# Recognizing glutamate 5-kinase with a two-helix minibinder

A loop aspartate stood out in this site on glutamate 5-kinase, meeting two arginines and a leucine of the starting binder at once. The 64-residue minibinder laid its first helix along this acidic side of the target and its second across nonpolar residues and the arginines of neighboring strands.

Target sequence: MGLREELQADLAEAFNTDLADAVLAFIGEYLGPGVWDPVNETTTAQPATYTGRGVLSRYEDSRIDNINILVGDLRLTALANEVTDTPGVGHKITAPDLMDRAKQVVYLVKSVRADAASATYRIQLRKA

Starting binder: SLEEERRRLENRFESIENKRFKRLEKEIEGASDEEKEKKLEQFAELMKDIKKLFDDEIELIENQ

A model of the two together, with the target as the first chain:
């Protein structure tokens, strides 16, 4: 088993047990590249969805510069091997509200980074 | 108890960190000084991000 896979397994176990109360499911949505339909002579956007689970957290105040990271932006840390597609800027992610887990909120993805081991995505979310 | 849950979370993070550090040591064996420094910096950043997950959970359970 490679180093990335070991870390992902350790984090998945933690997500299932020690961190279970903090872990939430989310759904991502985007429109893929258009596909030419020669029958109808149109280009049709290809909607796509994907799923994952992760932890929402606030950015530290020192990270908020009101230029790239705004007050109210959230970080979603997700196991990369469990997200069923690749998150990207401009995608919509539907996940529980940070303050009210019974409420679902649509967020816009403002940035996506993988960690140094490529085990997790770190996704910057802003309320739509 | 709250103390037992806190220790469990701290131990879990420490286990992940130690396992990953041992693998890092093997990865950088024989690497250039520049590559070692880069990988150590990346390791520290990674552990900080992972630790935040556990620290936030500890804070949650202690404030209940």
């Amino acid at each position: 088993m490679g180093l990335r896979e070991e870390l992902q397994a350790d984090l998945a176990e933690a997500f299932n047990t020690d961190l279970a109360d903090a872990v939430l499911a989310f759904i991502g949505e985007y429109l893929g590249p258009g596909v030419w339909d020669p029958v109808n002579e149109t280009t049709t956007a290809q909607p796509a969805t994907y799923t994952g689970r992760g932890v929402l957290s606030r950015y530290e105040d020192s990270r908020i510069d009101n230029i790239n990271i705004l007050v109210g932006d959230l970080r979603l840390t997700a196991l990369a091997n469990e997200v069923t597609d690749t998150p990207g800027v401009g995608h919509k992610i539907t996940a529980p509200d940070l303050m009210d887990r019974a409420k679902q909120v649509v967020y816009l993805v403002k940035s996506v980074r993988a960690d140094a081991a490529s085990a997790t995505y770190r996704i910057q979310l802003r309320k739509a | 108890s709250l103390e037992e849950e806190r220790r469990r979370l701290e131990n879990r993070f420490e286990s992940i960190e130690n396992k990953r550090f041992k693998r890092l040591e093997k990865e950088i064996e024989g690497a250039s000084d520049e590559e070692k420094e880069k990988k150590l910096e990346q390791f520290a950043e990674l552990m900080k991000d992972i630790k935040k997950l556990f620290d936030d959970e500890i804070e949650l359970i202690e404030n209940q």

All structures and effects described here were computed, and none was confirmed by experiment. Each trial mutated the baseline, meaning the best design up to that point.

## Trial 1: L46M

Leu46, in the binder's second helix, rested against target Leu7, Asp115 and Ala117. The L46M variant was predicted to bind worse and was dropped. Methionine retained only Leu7, and the salt bridge from binder Glu45 to target Arg122 disappeared. The flexible chain perhaps fitted less snugly in this background.

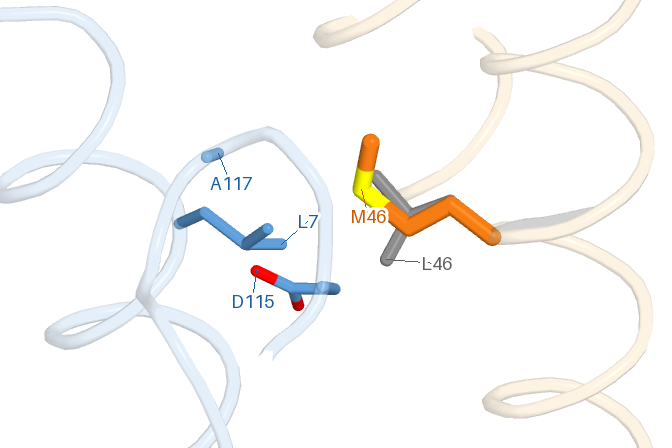
L46M beside target Leu7, Asp115 and Ala117, with the old side chain gray, the new one orange and target residues blue. Each close-up shows one of several predicted models, with close polar atoms joined by dashes; a bond that most other predictions lack is treated as absent in the text.

## Trial 2: R12F, Q42V and L53I

Arg12, in the first helix, formed salt bridges with target Glu13 and Asp18, touched Ala14 and hydrogen-bonded to the Asp10 backbone. In the second helix, Gln42 met target Ala116, and Leu53 met Val55 and Thr77. Introducing R12F, Q42V and L53I lowered predicted affinity. Phe12 stayed in contact but lost the polar bonds, Val42 only grazed Ala116, and Ile53 lost Val55. Any of these losses could have contributed.

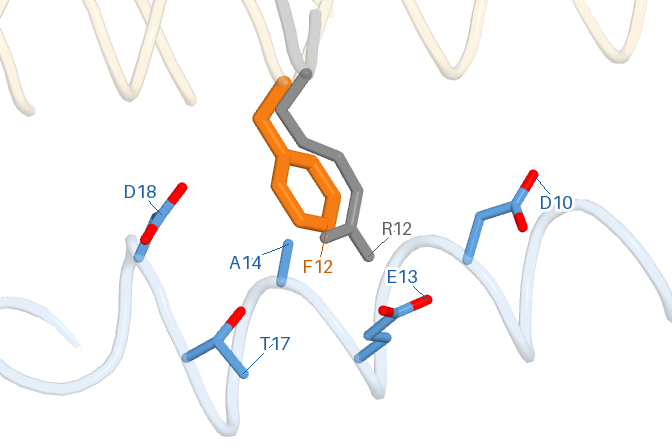
R12F near target Asp10, Glu13, Ala14 and Asp18.

## Trial 3: L53N

Here binder Leu53, lying against the target's strand residues Val55 and Thr77, was changed alone. When L53N was applied, modelled binding weakened sharply, and the binder could not be placed reliably. A small polar amide was probably a poor substitute for leucine on this largely nonpolar surface.

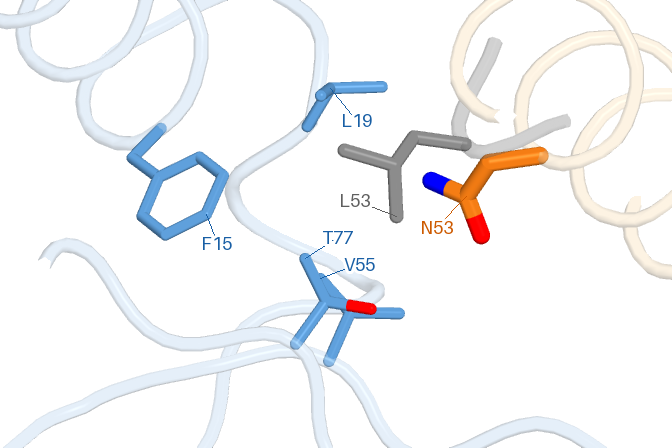
L53N, overlaid on the baseline pose, near target Phe15, Leu19, Val55 and Thr77.

## Trial 4: R8Y

Arg8, early in the binder's first helix, made a salt bridge with target Asp18. The bottom line on R8Y was poorer predicted binding. Tyrosine touched Asp18 and hydrogen-bonded to it, while binder Arg12 lost its contacts with target Asp10, Glu13 and Ala14. A neutral hydrogen bond apparently could not replace the charge pair.

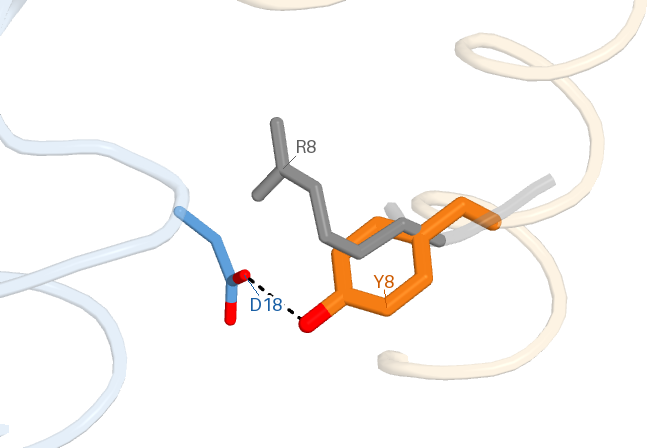
R8Y beside target Asp18.

## Trial 5: R12Y, R20Q and K52Y

Binder Arg12 bridged target Glu13 and Asp18, Arg20 touched Leu3 and bonded to its backbone, and Lys52 lay against the like-charged Arg75. The thing to know about R12Y, R20Q and K52Y was that together they greatly weakened the predicted interaction. No dependable arrangement emerged. Removing two arginines from the helix facing the acidic surface was a plausible cause, though no mutation was isolated.

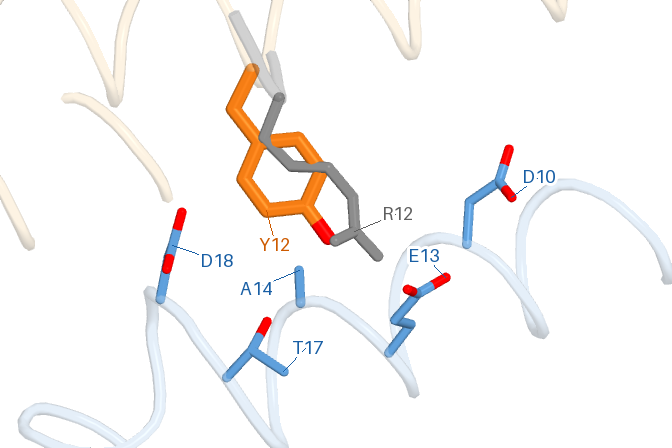
R12Y near target Asp10, Glu13, Ala14 and Asp18.

## Trial 6: E27N, L46W and F54H

Binder Glu27 only brushed target Leu3, Leu46 met Leu7, Asp115 and Ala117, and Phe54 covered Ala14 and Leu19. The triple variant was expected to bind worse and was set aside. The binder sat differently: Trp46 reached target Leu11, Phe15 and Leu19, His54 had no lasting contact, and Asn27 skimmed Asp10. Added bulk at 46 and added polarity at 54 may both have encouraged the shift.

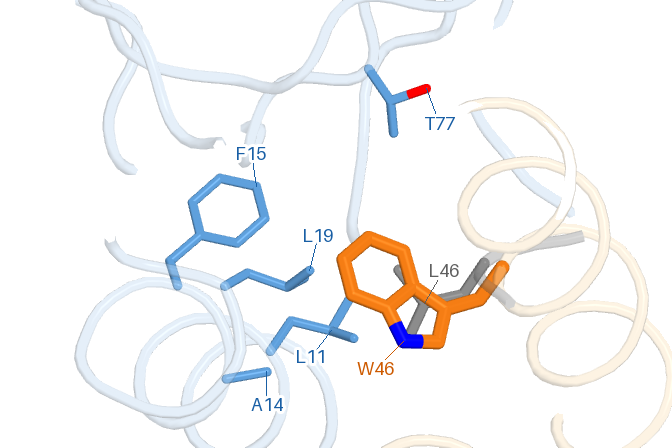
L46W, with the old binder overlaid on the new pose, near target Leu11, Phe15 and Leu19.

## Trial 7: L9K

Leu9, in the binder's first helix, leaned on target Asp18. Introducing L9K reduced computed affinity. Lysine kept that contact and bonded to the aspartate's backbone, but formed no salt bridge. Elsewhere, binder Ile50 lost target Leu11 and Glu45 lost Arg122. With Arg8 and Arg12 already serving Asp18, another positive charge may have had little to offer.

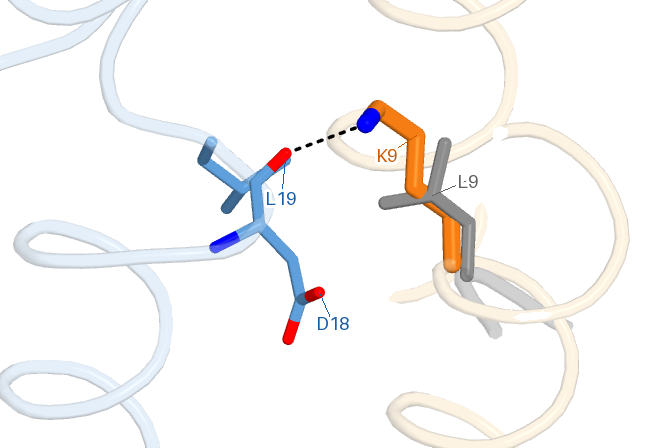
L9K beside target Asp18 and Leu19.

## Trial 8: D49L

Asp49, in the binder's second helix, formed a salt bridge with target Arg122. With D49L applied, predicted binding fell steeply, leaving no trustworthy placement. Leucine could neither balance the arginine's charge nor accept its hydrogen bonds, which probably explained the loss.

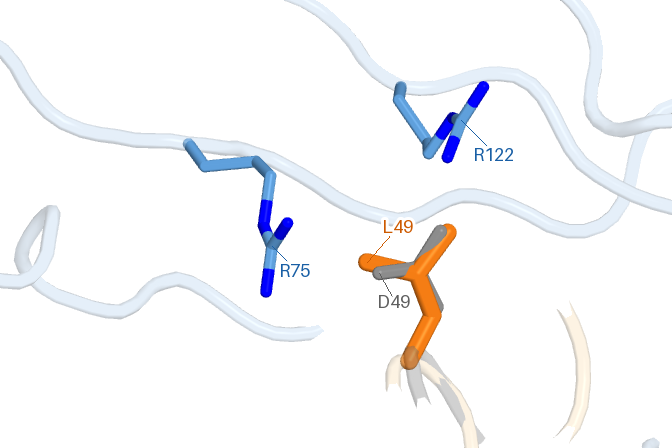
D49L, overlaid on the baseline pose, near target Arg75 and Arg122.

## Trial 9: R23L

Binder Arg23 bonded to the backbone of target Met1, touched Leu3 and paired with Glu6. For R23L, the bottom line was essentially unaffected binding in the model, so the baseline stood. Leucine lay against Leu3 and Glu6, while binder Arg20 gained salt bridges to Glu6 and Asp10. This neighbor seemingly compensated for the missing charge.

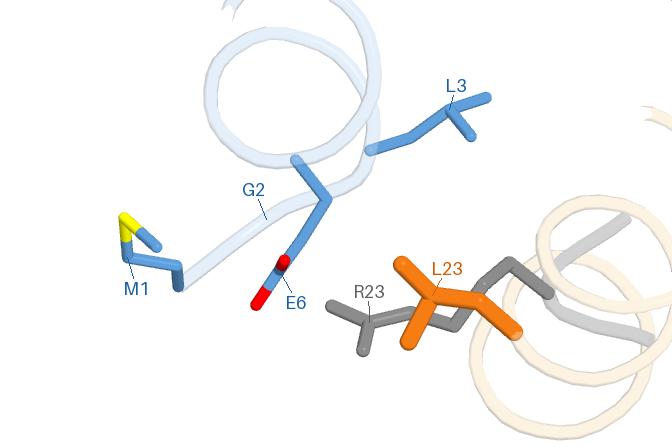
R23L near target Met1, Gly2, Leu3 and Glu6.

## Trial 10: F54L

Phe54, in the binder's second helix, covered target Ala14 and Leu19. The notable thing about F54L was that it severely weakened the modelled interaction. The binder's position became uncertain. Since leucine is also nonpolar, the ring's size and flat shape probably mattered.

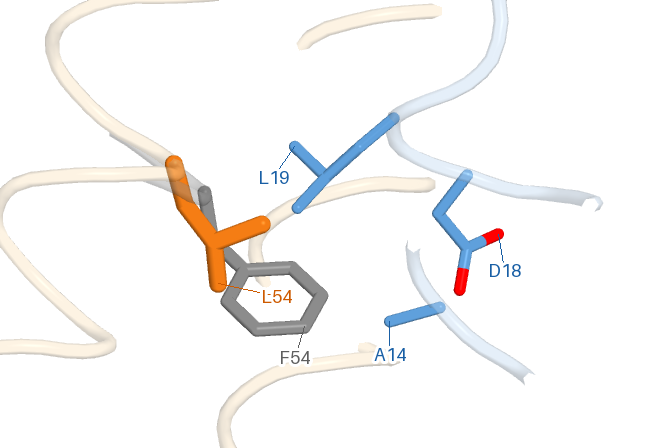
F54L near target Ala14, Asp18 and Leu19.

## Trial 11: D56V

Asp56, late in the binder's second helix, made only glancing contact with target Ser57. The D56V variant was predicted to bind far better and became the baseline. Valine settled against target Ala22 and Val55, while binder Lys48 gained a salt bridge to Glu60, Lys52 reached Ser57 and Glu57 reached Asp18. Replacing an underused carboxylate with a compact hydrocarbon probably extended the nonpolar patch beside binder Leu53.

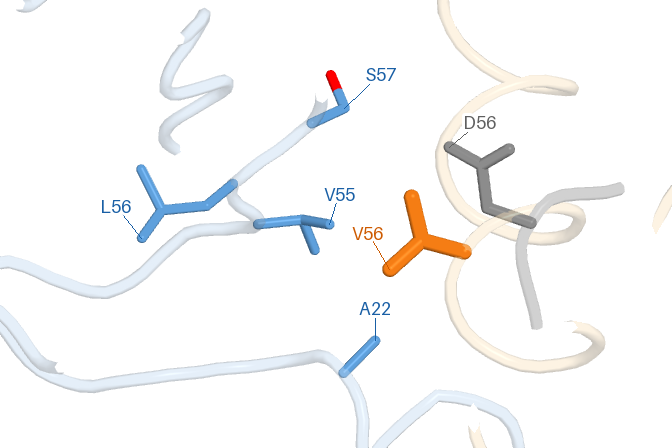
D56V near target Ala22, Val55, Leu56 and Ser57.

## Trial 12: M47A

Met47, in the binder's second helix, had no persistent target contact. Introducing M47A left predicted affinity about level, and it was not retained. Alanine made no lasting contact either, suggesting that the position contributed little in this baseline.

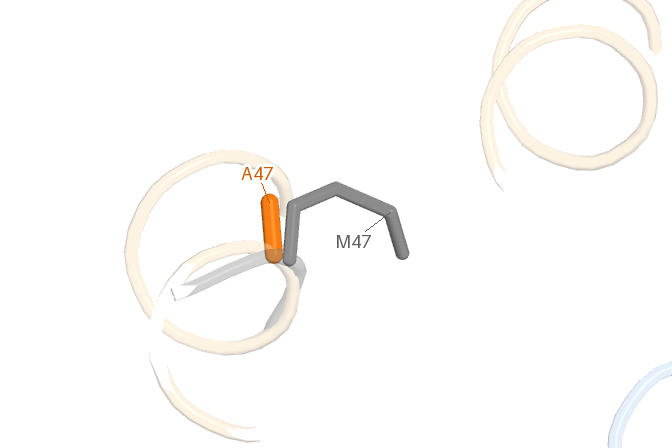
M47A, with no target residue near enough to be drawn.

## Trial 13: R23V, V56L and E57F

Binder Arg23 met target Leu3 and Glu6, and Val56 met Ala22 and Val55. Glu57 lay against Asp18, Leu19 and Asp21, bonding to the backbones of Asp21 and Ala22 despite the nearby like charge. When R23V, V56L and E57F were applied, binding was expected to weaken greatly. No credible complex resulted. Phenylalanine could not make those backbone bonds, and leucine may have crowded valine's niche, but the effects could not be separated.

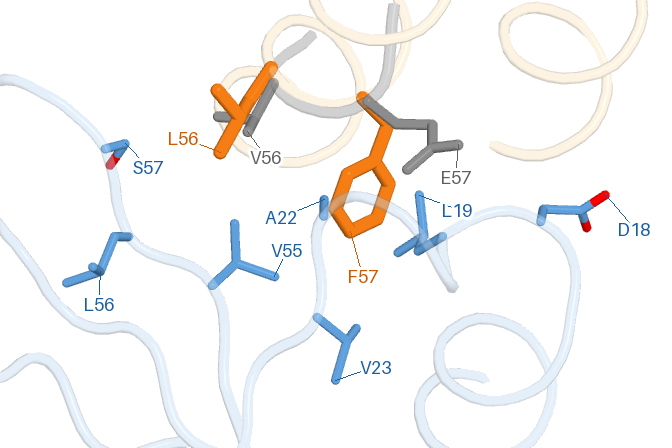
E57F and V56L, overlaid on the baseline pose, near target Asp18, Leu19, Ala22 and Val55.

## Trial 14: K19R, R23Q and L46M

Binder Lys19 paired with target Asp10, Arg23 met Leu3 and Glu6, and Leu46 touched Leu7 and Asp115. The bottom line on K19R, R23Q and L46M was improved predicted binding, and all three entered the baseline.

Arg19 preserved the Asp10 salt bridge, and binder Arg20 joined it. Gln23 bonded to the backbones of target Met1 and Gly2, a role well suited to an amide, while touching Leu3 and Glu6. Met46 lay along Asp115, Ala116 and Ala117. L46M alone had been unfavorable in the starting design, so either its surroundings changed its effect or its companions outweighed it.

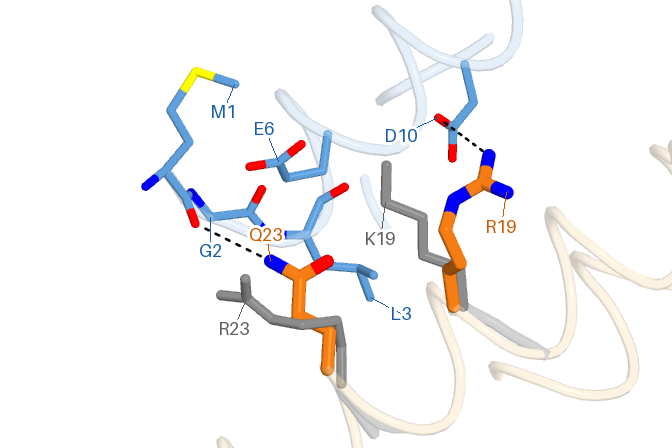
R23Q and K19R near target Met1, Gly2, Leu3, Glu6 and Asp10.

## Trial 15: I61L

Ile61, near the binder's C-terminus, scarcely reached target Asp21. The point about I61L was that it left the computed interaction much the same, and the baseline was unchanged. Leucine was equally remote, so the different branching probably had little to act on.

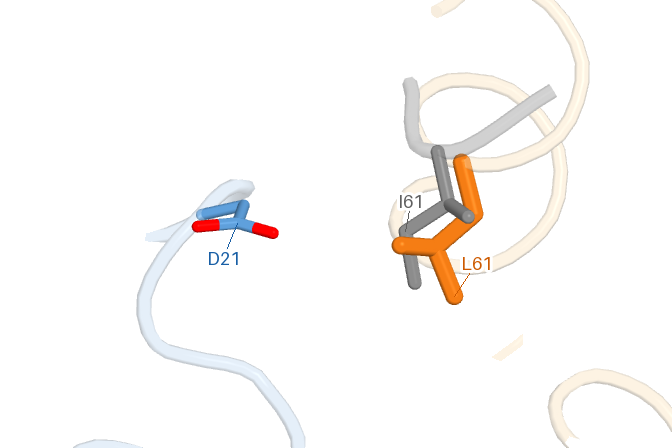
I61L near target Asp21.

## Trial 16: E5S, L24H and D49H

Glu5 and Leu24, in the binder's first helix, had no consistent target contacts, whereas Asp49 now bridged both target Arg75 and Arg122. The E5S, L24H and D49H variant was predicted to bind worse and was discarded. Ser5 and His24 remained out of contact. His49 touched and hydrogen-bonded to Arg122 but lost both salt bridges. That loss was the likeliest cause, in keeping with D49L, although indirect effects of the other mutations remained possible.

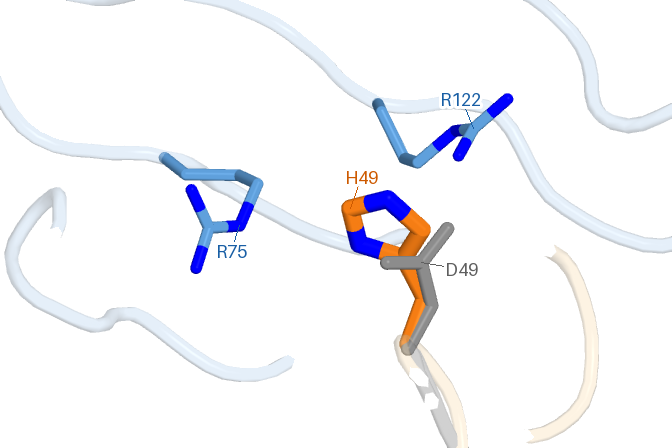
D49H beside target Arg75 and Arg122.

## What the target wanted from a binder

The best design came from trial 14 and carried K19R, R23Q, L46M and D56V. It had a confidently modelled interface and was predicted to bind far better than the start.

Final binder: SLEEERRRLENRFESIENRRFKQLEKEIEGASDEEKEKKLEQFAEMMKDIKKLFDVEIELIENQ

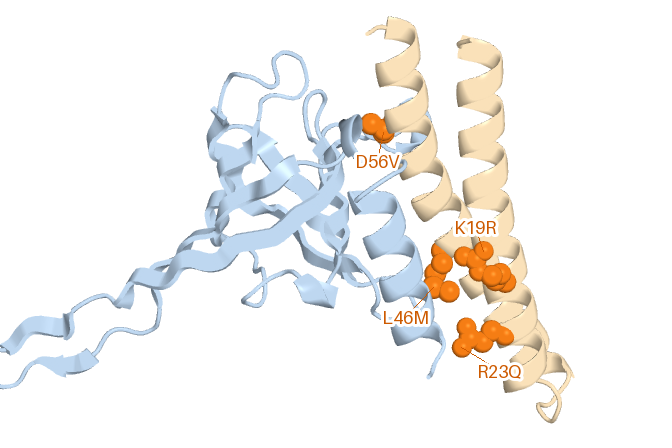
The final complex, with the target pale blue, the binder pale orange and side chains differing from the start as orange spheres.

On the binder's first helix, the predictions favored positive charge facing the target's acids: Arg8 and Arg12 at Asp18, with Arg12 also reaching Glu13, and Arg19 and Arg20 at Asp10. Leucine was preferred to lysine at position 9, while position 23 could do without a charge.

On the second helix, they favored a fitted nonpolar surface: binder Ile50 against target Leu7 and Leu11, Leu53 against Val55 and Thr77, aromatic Phe54 against Leu19, and compact Val56 against Ala22 and Val55. Beside these, binder Asp49 supplied a carboxylate for target Arg75 and Arg122, and Glu57 bonded to the backbone of Asp21 and Ala22. Positions 47 and 61 tolerated the substitutions tried.

The predictions argued against removing the charge at binder positions 8 or 49, making 53 polar or shrinking 54. Less certainly, because the mutations came in groups, they also discouraged aromatic replacements at 12 and added bulk at 46, 56 or 57.